An arginine on a helix of the target, a PIN domain protein from Verrucomicrobiota, lies where two loops of a 118-residue nanobody meet the surface. Around it are further arginines, two acidic residues and a patch of leucines and alanines. All structures and outcomes described here reflect how a predictive model sees the interface, and none comes from a laboratory measurement.

Target sequence: MSAGLIIDTGPIVALLNRADTWHEWTVERLTQSSPPLITCEAVLSEAFFILSSVRCGTERLSDAIRSGAILCRFDLAAQTAPVCGLLTKYADVPMSLADACLVRMSELNPGLPILTLDSDFRVYRRNGRQVIPAVLP

Starting binder sequence: QVQLVESGGGLVQPGGSLRLSCAASGFLLGFEPMIWVRQAPGKGPEWIAYISPVGSGIRDDSTKGRFTISRDNAKNTLYLQMTSLKPEDTALYYCARADYPDLEIEYRGPGTQVTVSS

This is the structural model for those sequences.
Amino acid sequence: MSAGLIIDTGPIVALLNRADTWHEWTVERLTQSSPPLITCEAVLSEAFFILSSVRCGTERLSDAIRSGAILCRFDLAAQTAPVCGLLTKYADVPMSLADACLVRMSELNPGLPILTLDSDFRVYRRNGRQVIPAVLP
Amino acid sequence: QVQLVESGGGLVQPGGSLRLSCAASGFLLGFEPMIWVRQAPGKGPEWIAYISPVGSGIRDDSTKGRFTISRDNAKNTLYLQMTSLKPEDTALYYCARADYPDLEIEYRGPGTQVTVSS
């Protein structure tokens, strides 16, 4: 059974920028299994911004999206209330819109872990108090 | 560590078919431009086919319609399907990972020999 993986900005940038400190770590995690990579528009917006300073970075991300190698599978308009609730709950961390969307994706897809470089995912909870399954370095 | 290992070559009669495989490790094949190159004895390398995340093609008109490039991202493997083989297709065939924007070869495999003779 092919399970999906929810992917955060950090690993997307690390995957597509060969000079990133976490490039090899990210590649190793993804080559051990080849899951569908699922994310949200907020994450993609952050990744495009960061990769704009990387040689061919936006071209590589654009190609990954066009090919379906990275899938955008989140409807923020339908999830406004729970996403905004998370932003309020975690305002002091602080929580980005991308992080809030990823936590909500974890709630909607309870069997899918989040691949991230951000240790704040050890602090965030889903469904009130549940630990989020996450893969971090 | 990036590694590419080709297989599927061999001796085949004219008109025959072969499928070459290129097993990739140390990177995700579906995120990289990949090419097939052949080198016949006494000749320079000839870039014959490419595949990228968004498209593919056959570069050399002499192999167009006879060769098809493809990949299986789940197996991290690149393929070259060859049909209607001719003696002039005899060469060492290798796969390579290229880099944007010029598609310069970054890594190549050791190759697999294809020999077409009666």
């Amino acid at each position: 059974m092919s399970a999906g993986l929810i992917i955060d900005t950090g690993p997307i940038v690390a995957l597509l920028n060969r000079a990133d400190t976490w490039h090899e770590w990210t590649v190793e995690r993804l080559t051990q299994s080849s899951p569908p990579l699922i994310t949200c528009e907020a994450v993609l917006s952050e990744a495009f911004f960061i990769l704009s300073s990387v040689r061919c970075g936006t071209e590589r991300l654009s190609d990954a999206i066009r090919s379906g190698a990275i899938l955008c599978r989140f409807d923020l308009a339908a999830q406004t209330a729970p996403v905004c609730g998370l932003l309020t709950k975690y305002a002091d961390v602080p929580m980005s819109l991308a992080d809030a969307c990823l936590v909500r994706m974890s709630e909607l897809n309870p069997g899918l872990p989040i691949l991230t470089l951000d240790s704040d995912f050890r602090v965030y909870r889903r469904n009130g108090r549940q630990v989020i399954p996450a893969v971090l370095p | 560590q990036v590694q590419l290992v080709e297989s599927g070559g061999g001796l085949v009669q004219p008109g025959g078919s072969l499928r070459l495989s290129c097993a990739a490790s140390g990177f995700l094949l579906g995120f990289e431009p990949m090419i097939w190159v052949r080198q016949a004895p006494g000749k320079g390398p000839e870039w014959i086919a490419y595949i990228s995340p968004v498209g593919s093609g056959i570069r050399d008109d002499s192999t167009k319609g006879r060769f098809t490039i493809s990949r299986d991202n789940a197996k991290n493997t690149l393929y070259l399907q060859m049909t209607s083989l001719k003696p002039e297709d005899t060469a060492l065939y290798y796969c390579a990972r290229a880099d944007y924007p010029d598609l310069e070869i970054e890594y190549r495999g050791p190759g697999t020999q294809v020999t077409v003779s009666s």

Residues are numbered sequentially along each chain, without an antibody numbering scheme. In the starting binder, Leu28 and Phe31 of CDR1 rest on the target's nonpolar patch, while Glu32 pairs with the helical arginine, target Arg60, and with target Arg18. Pro53 and Val54 of CDR2 lie against target Asp63. CDR3 places Tyr100 along target Arg60 and brings Arg97, Asp99 and Glu106 near target Arg18. Each mutant adds one substitution to the running best, which is initially this starting binder.

## Mutant 1: Leu28 to Trp

In predicted binding, Leu28 to Trp makes the binder far inferior to the running best. The CDR1 leucine rests against target Leu15, Leu30 and Thr31, whereas the tryptophan cannot be placed reliably. The indole may be too bulky for this surface, although the uncertain structure leaves that unconfirmed. Leu28 is retained.

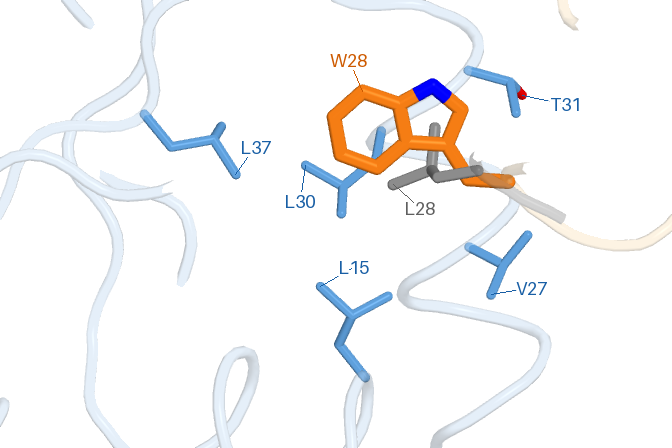
Binder Leu28 (gray) to Trp (orange), with target Leu15, Val27, Leu30, Thr31 and Leu37 in blue. The close-ups each come from a single predicted structure, whose polar contacts are dashed; the discussion ignores those that don't recur across predictions.

## Mutant 2: Phe31 to Leu

The model estimates that Phe31 to Leu leaves binding about the same. In CDR1, phenylalanine contacts target Leu15, Leu16, Ala64, Ala69 and Ile70, while leucine reaches only Leu15 and Ala64. A smaller hydrophobic group apparently covers enough of the patch. The running best keeps Phe31.

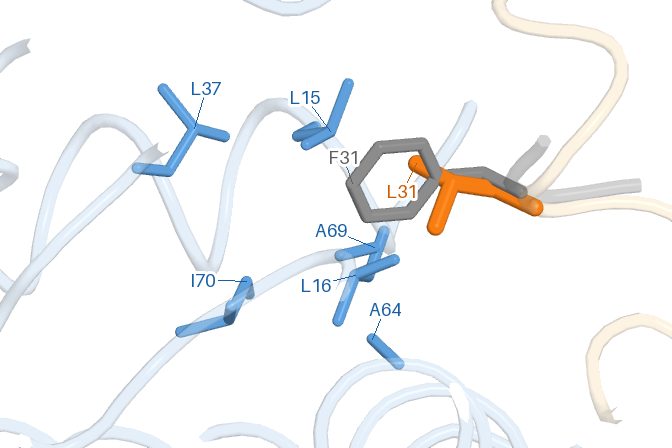
Binder Phe31 to Leu, with target Leu15, Leu16, Ala64, Ala69 and Ile70.

## Mutant 3: Leu103 to Tyr

With Leu103 to Tyr, the binder is predicted to bind more strongly than the running best. Neither side chain at this CDR3 position makes a persistent contact with the target, so the contacts do not explain the gain. Tyr103 is carried forward.

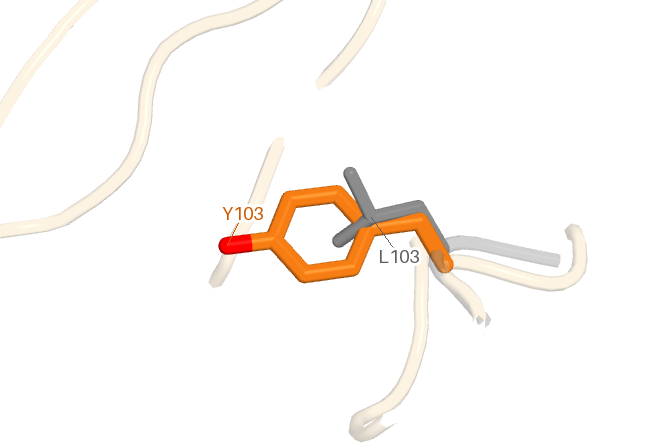
Binder Leu103 to Tyr, with no target residue near enough to be drawn.

## Mutant 4: Pro33 to Ile

Pro33 to Ile is expected to render the binder more potent at binding than the running best. Neither residue at this CDR1 position steadily touches the target, but binder Val54 gains a contact with target Ser67. Replacing the conformationally restricted proline may let the neighbouring loops settle differently. Ile33 joins Tyr103 in the running best.

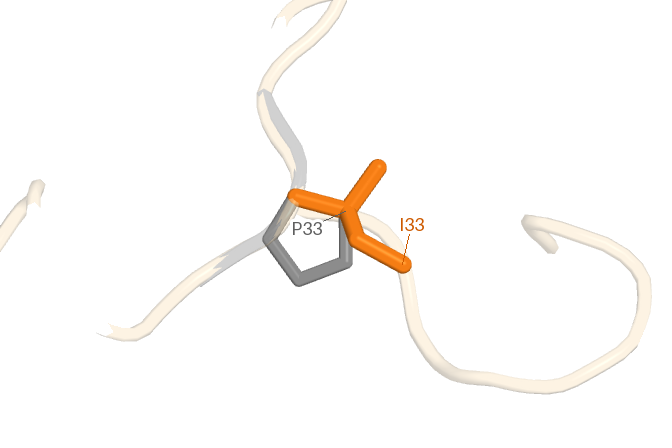
Binder Pro33 to Ile, with no target residue within drawing range.

## Mutant 5: Leu28 to His

In modelled affinity, Leu28 to His leaves the binder far below the running best. Leucine now lies against target Leu30 and Thr31, and histidine meets the same pair. The loss therefore probably reflects the quality of the contact, since a flat, polar imidazole is a poor replacement for an aliphatic group beside a target leucine. Leu28 stays.

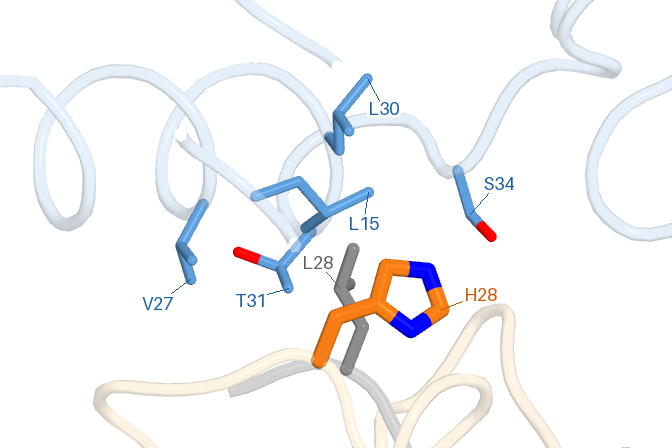
Binder Leu28 to His, with target Leu15, Val27, Leu30, Thr31 and Ser34.

## Mutant 6: Val54 to Thr

The model estimates that Val54 to Thr diminishes binding. The CDR2 valine sits against target Asp63, Arg66 and Ser67, and threonine keeps only the first two. The side chains have nearly the same shape, which suggests that a methyl group suits the carbon portions of these polar residues better than a hydroxyl does. Val54 is retained.

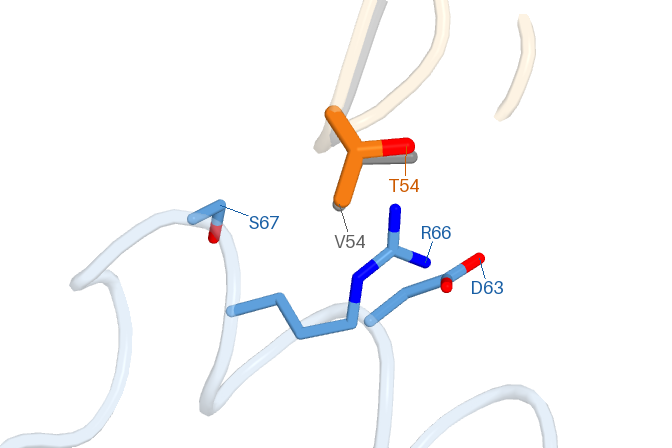
Binder Val54 to Thr, with target Asp63, Arg66 and Ser67.

## Mutant 7: Pro101 to Gln

The Pro101 to Gln mutant is predicted to bind far more strongly than the running best. The CDR3 proline only grazes target Arg55 and Cys56, whereas glutamine forms a hydrogen bond to Arg55. Elsewhere, the backbone of binder Phe31 gains a hydrogen bond to target Arg60. Phe31 also loses contact with target Ile70, and binder Asp99 gives up salt bridges to target Arg18 and Arg60.

The new hydrogen bonds, perhaps helped by a less constrained CDR3 backbone, appear to outweigh these losses. Gln101 is carried forward with Ile33 and Tyr103.

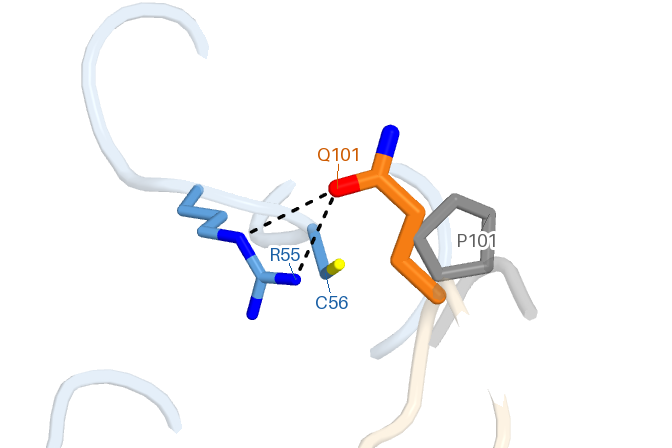
Binder Pro101 to Gln, with target Arg55 and Cys56.

## Mutant 8: Tyr100 to Gln

Tyr100 to Gln is expected to make the binder much less potent at binding than the running best. The CDR3 tyrosine spans target Cys56, Glu59, Arg60 and Asp63 and forms a hydrogen bond to Asp63. Glutamine preserves that bond but lies against Cys56 alone. The bond from binder Phe31 to target Arg60 and the contact of binder Val54 with target Ser67 also disappear. Hydrogen bonding thus seems insufficient without the broad ring, and Tyr100 is kept.

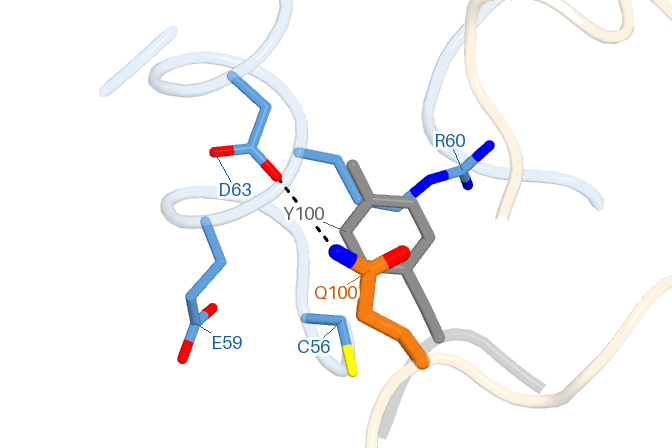
Binder Tyr100 to Gln, with target Cys56, Glu59, Arg60 and Asp63.

## Mutant 9: Tyr100 to His

In computed binding, Tyr100 to His makes the binder far inferior to the running best. Histidine still contacts target Cys56 and Arg60, but it loses Glu59 and Asp63, and its hydrogen bond goes to Arg60 instead. The smaller ring presumably cannot reach from the target's loop to Asp63, so aromatic character alone appears inadequate. Tyr100 stays.

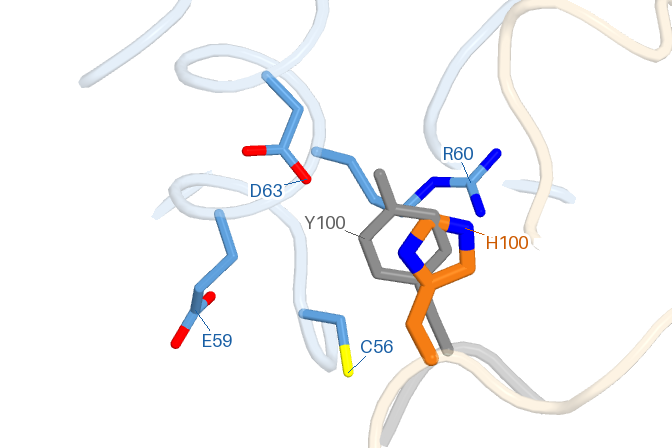
Binder Tyr100 to His, with target Cys56, Glu59, Arg60 and Asp63.

## Mutant 10: Arg97 to Ser

The model estimates that Arg97 to Ser weakens binding. The CDR3 arginine lies close to the like charge of target Arg18, while serine has no lasting contact with the target. Removing a repulsion would ordinarily help, so the contacts do not account for this result. Arg97 may support the shape of its own loop, and it is retained.

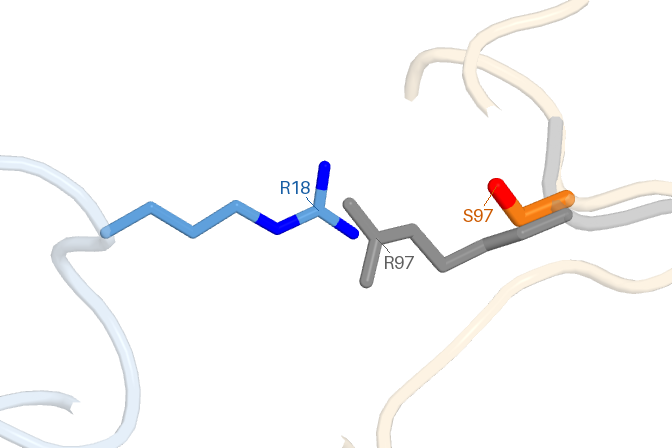
Binder Arg97 to Ser, with target Arg18.

## Mutant 11: Leu28 to Gln

With Leu28 to Gln, the binder is predicted to bind more weakly than the running best. Glutamine exchanges leucine's packing against target Leu30 and Thr31 for a hydrogen bond to Thr31. Its flexibility and that bond may make it less disruptive than tryptophan or histidine, but they do not seem to replace the aliphatic contact. Leu28 is kept.

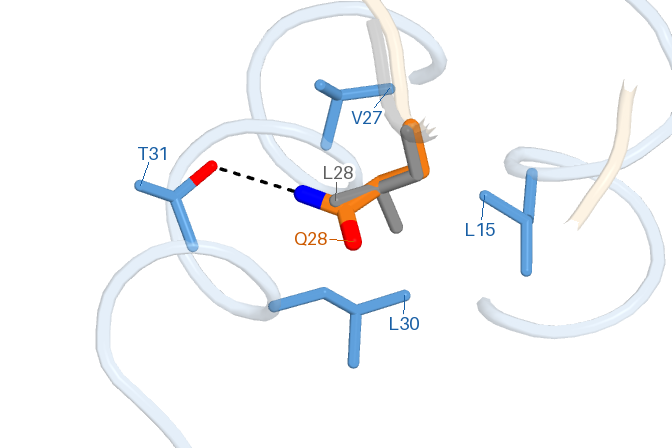
Binder Leu28 to Gln, with target Leu15, Val27, Leu30 and Thr31.

## Mutant 12: Glu32 to Asp

Glu32 to Asp is expected to leave the binder about as potent at binding as the running best. Both carboxylates form salt bridges with target Arg18 and Arg60. The long, flexible arginines can probably accommodate an acid that is one methylene shorter. The running best keeps Glu32.

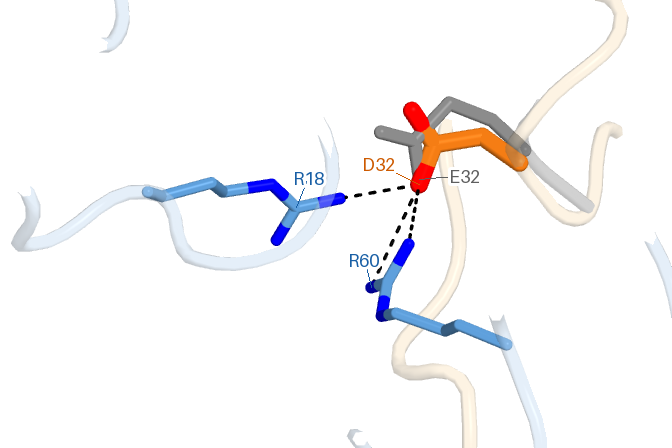
Binder Glu32 to Asp, with target Arg18 and Arg60.

## Mutant 13: Tyr100 to Leu

In predicted affinity, Tyr100 to Leu puts the binder far behind the running best. Of tyrosine's partners, leucine retains only target Cys56, and it cannot form the hydrogen bond to Asp63. Binder Phe31 picks up target Leu16, while binder Val54 loses target Ser67. Together with the glutamine and histidine mutants, this suggests that the site favors a long, flat side chain with a polar tip. Tyr100 is retained.

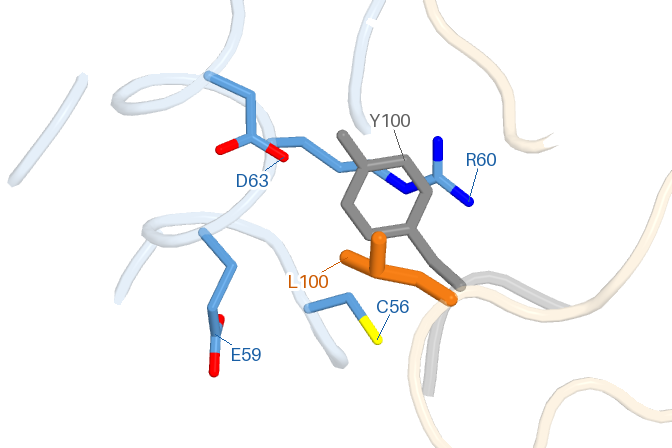
Binder Tyr100 to Leu, with target Cys56, Glu59, Arg60 and Asp63.

## Mutant 14: Val54 to Ser

The model estimates that Val54 to Ser reduces binding. Serine only brushes target Asp63, Arg66 and Ser67, against which valine fits closely. Binder Tyr100 also stops packing against target Asp63, although binder Phe31 gains target Leu16. As with threonine, the loss of nonpolar bulk is a plausible cause. Val54 stays.

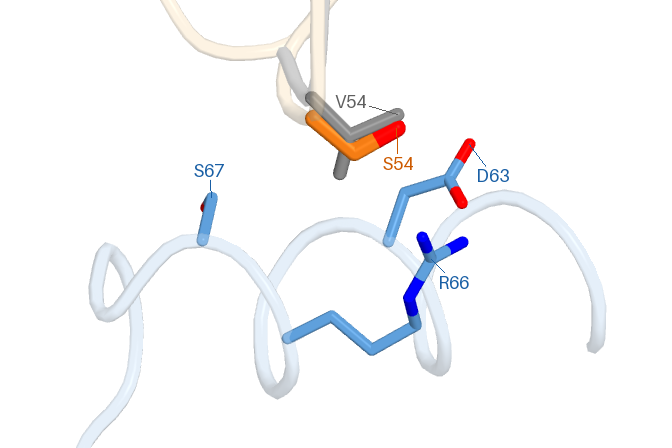
Binder Val54 to Ser, with target Asp63, Arg66 and Ser67.

## Mutant 15: Gly26 to Ala

The Gly26 to Ala mutant is predicted to bind about as strongly as the running best. Either residue at this CDR1 position makes only marginal contact with target Val27, so the added methyl group seems neither to clash nor to bury useful surface. Gly26 is kept.

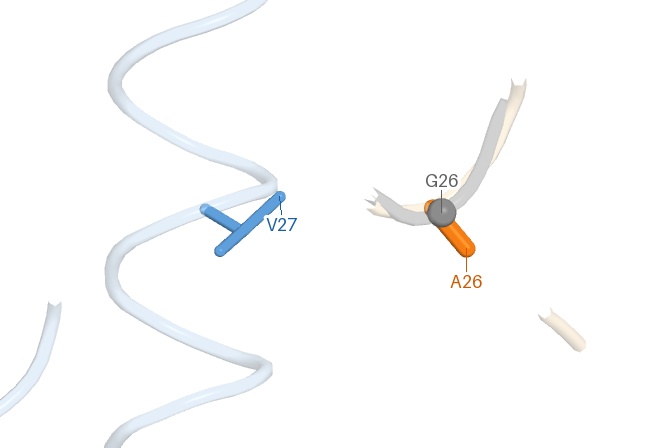
Binder Gly26 to Ala, with target Val27.

## Mutant 16: Asp99 to Phe

Asp99 to Phe is expected to leave binding potency close to that of the running best. The CDR3 aspartate now forms a salt bridge with target Arg55. Phenylalanine finds no stable partner on the target, and binder Gln101 also loses its hydrogen bond to Arg55. The contacts do not explain why both losses are tolerated, and the result cautions against crediting the benefit of Gln101 to that bond alone. Asp99 is retained.

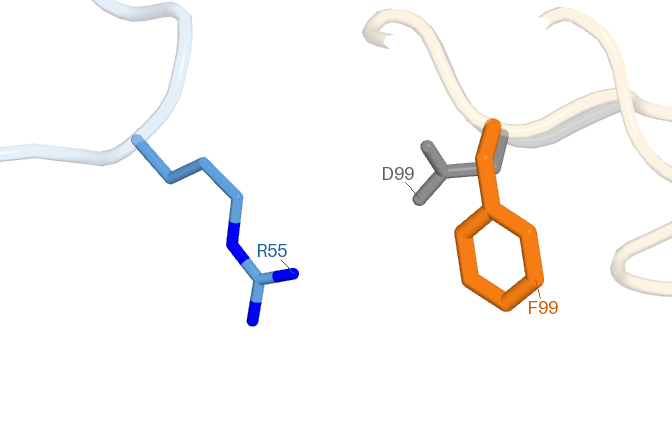
Binder Asp99 to Phe, with target Arg55.

## Mutant 17: Glu32 to Thr

In modelled binding, Glu32 to Thr makes the binder inferior to the running best. Threonine loses the salt bridges to target Arg18 and Arg60 and makes no steady contact in their place. Binder Phe31 regains target Ile70 but loses its backbone bond to Arg60. Since aspartate is tolerated, negative charge is probably what matters at this position. Glu32 stays.

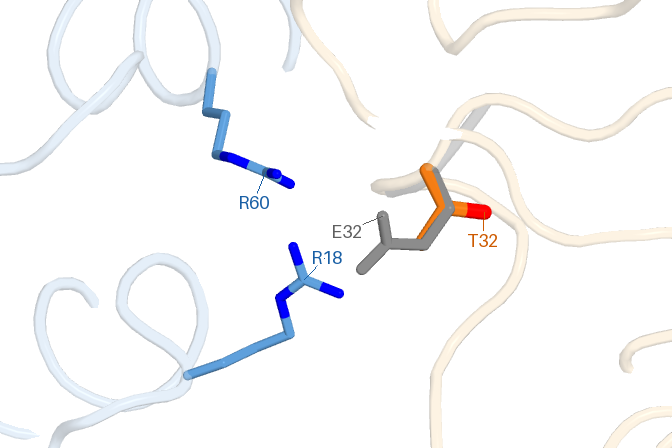
Binder Glu32 to Thr, with target Arg18 and Arg60.

## Mutant 18: Phe27 to Ile

The model estimates that Phe27 to Ile leaves binding essentially unchanged. Both side chains at this CDR1 position merely skim target Val27, consistent with a peripheral role. Added contacts from binder Phe31 to target Ile70 and from binder Arg97 to target Arg18 bring no evident advantage. Phe27 is kept.

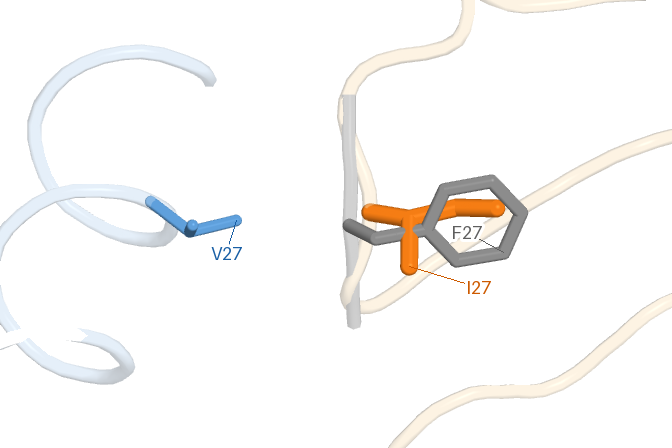
Binder Phe27 to Ile, with target Val27.

## Final design

The best design overall is mutant 7, which combines Pro33 to Ile, Pro101 to Gln and Leu103 to Tyr. It is predicted to bind far better than the starting binder, and its interface is modelled with confidence.

Final binder sequence: QVQLVESGGGLVQPGGSLRLSCAASGFLLGFEIMIWVRQAPGKGPEWIAYISPVGSGIRDDSTKGRFTISRDNAKNTLYLQMTSLKPEDTALYYCARADYQDYEIEYRGPGTQVTVSS

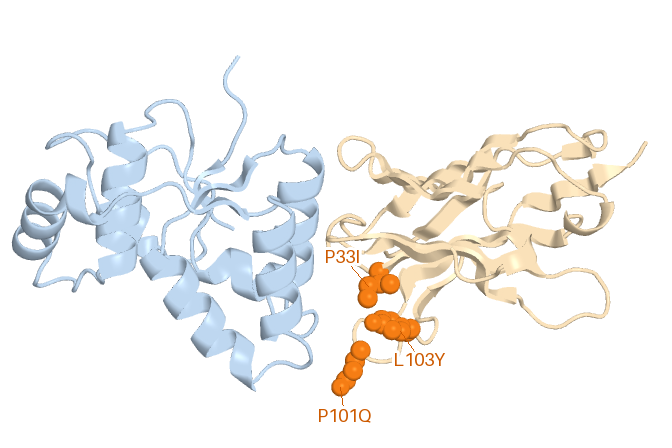
The whole final complex, with the target in pale blue, the binder in pale orange and the side chains that differ from the start as orange spheres.

## What the target favors

The predictions favor an interface carried by binder positions 28, 32, 54 and 100. Position 100 calls for tyrosine, which spans target Cys56, Glu59 and Arg60 while bonding to Asp63. Position 28 prefers leucine against target Leu30 and Thr31, and position 54 prefers valine against target Asp63, Arg66 and Ser67. Position 32 takes either glutamate or aspartate to pair with target Arg18 and Arg60.

Around these binder residues, the predictions favor Gln101 strongly over proline. They also favor Ile33 and Tyr103, although neither steadily touches the target, and Arg97 over serine despite the neighbouring positive charge. Binder positions 26, 27, 31 and 99 each tolerate the one alternative tested. The substitutions to avoid, on this computed evidence, are smaller side chains at 100, aromatic or polar ones at 28, small hydroxyl-bearing ones at 54, and loss of the negative charge at 32.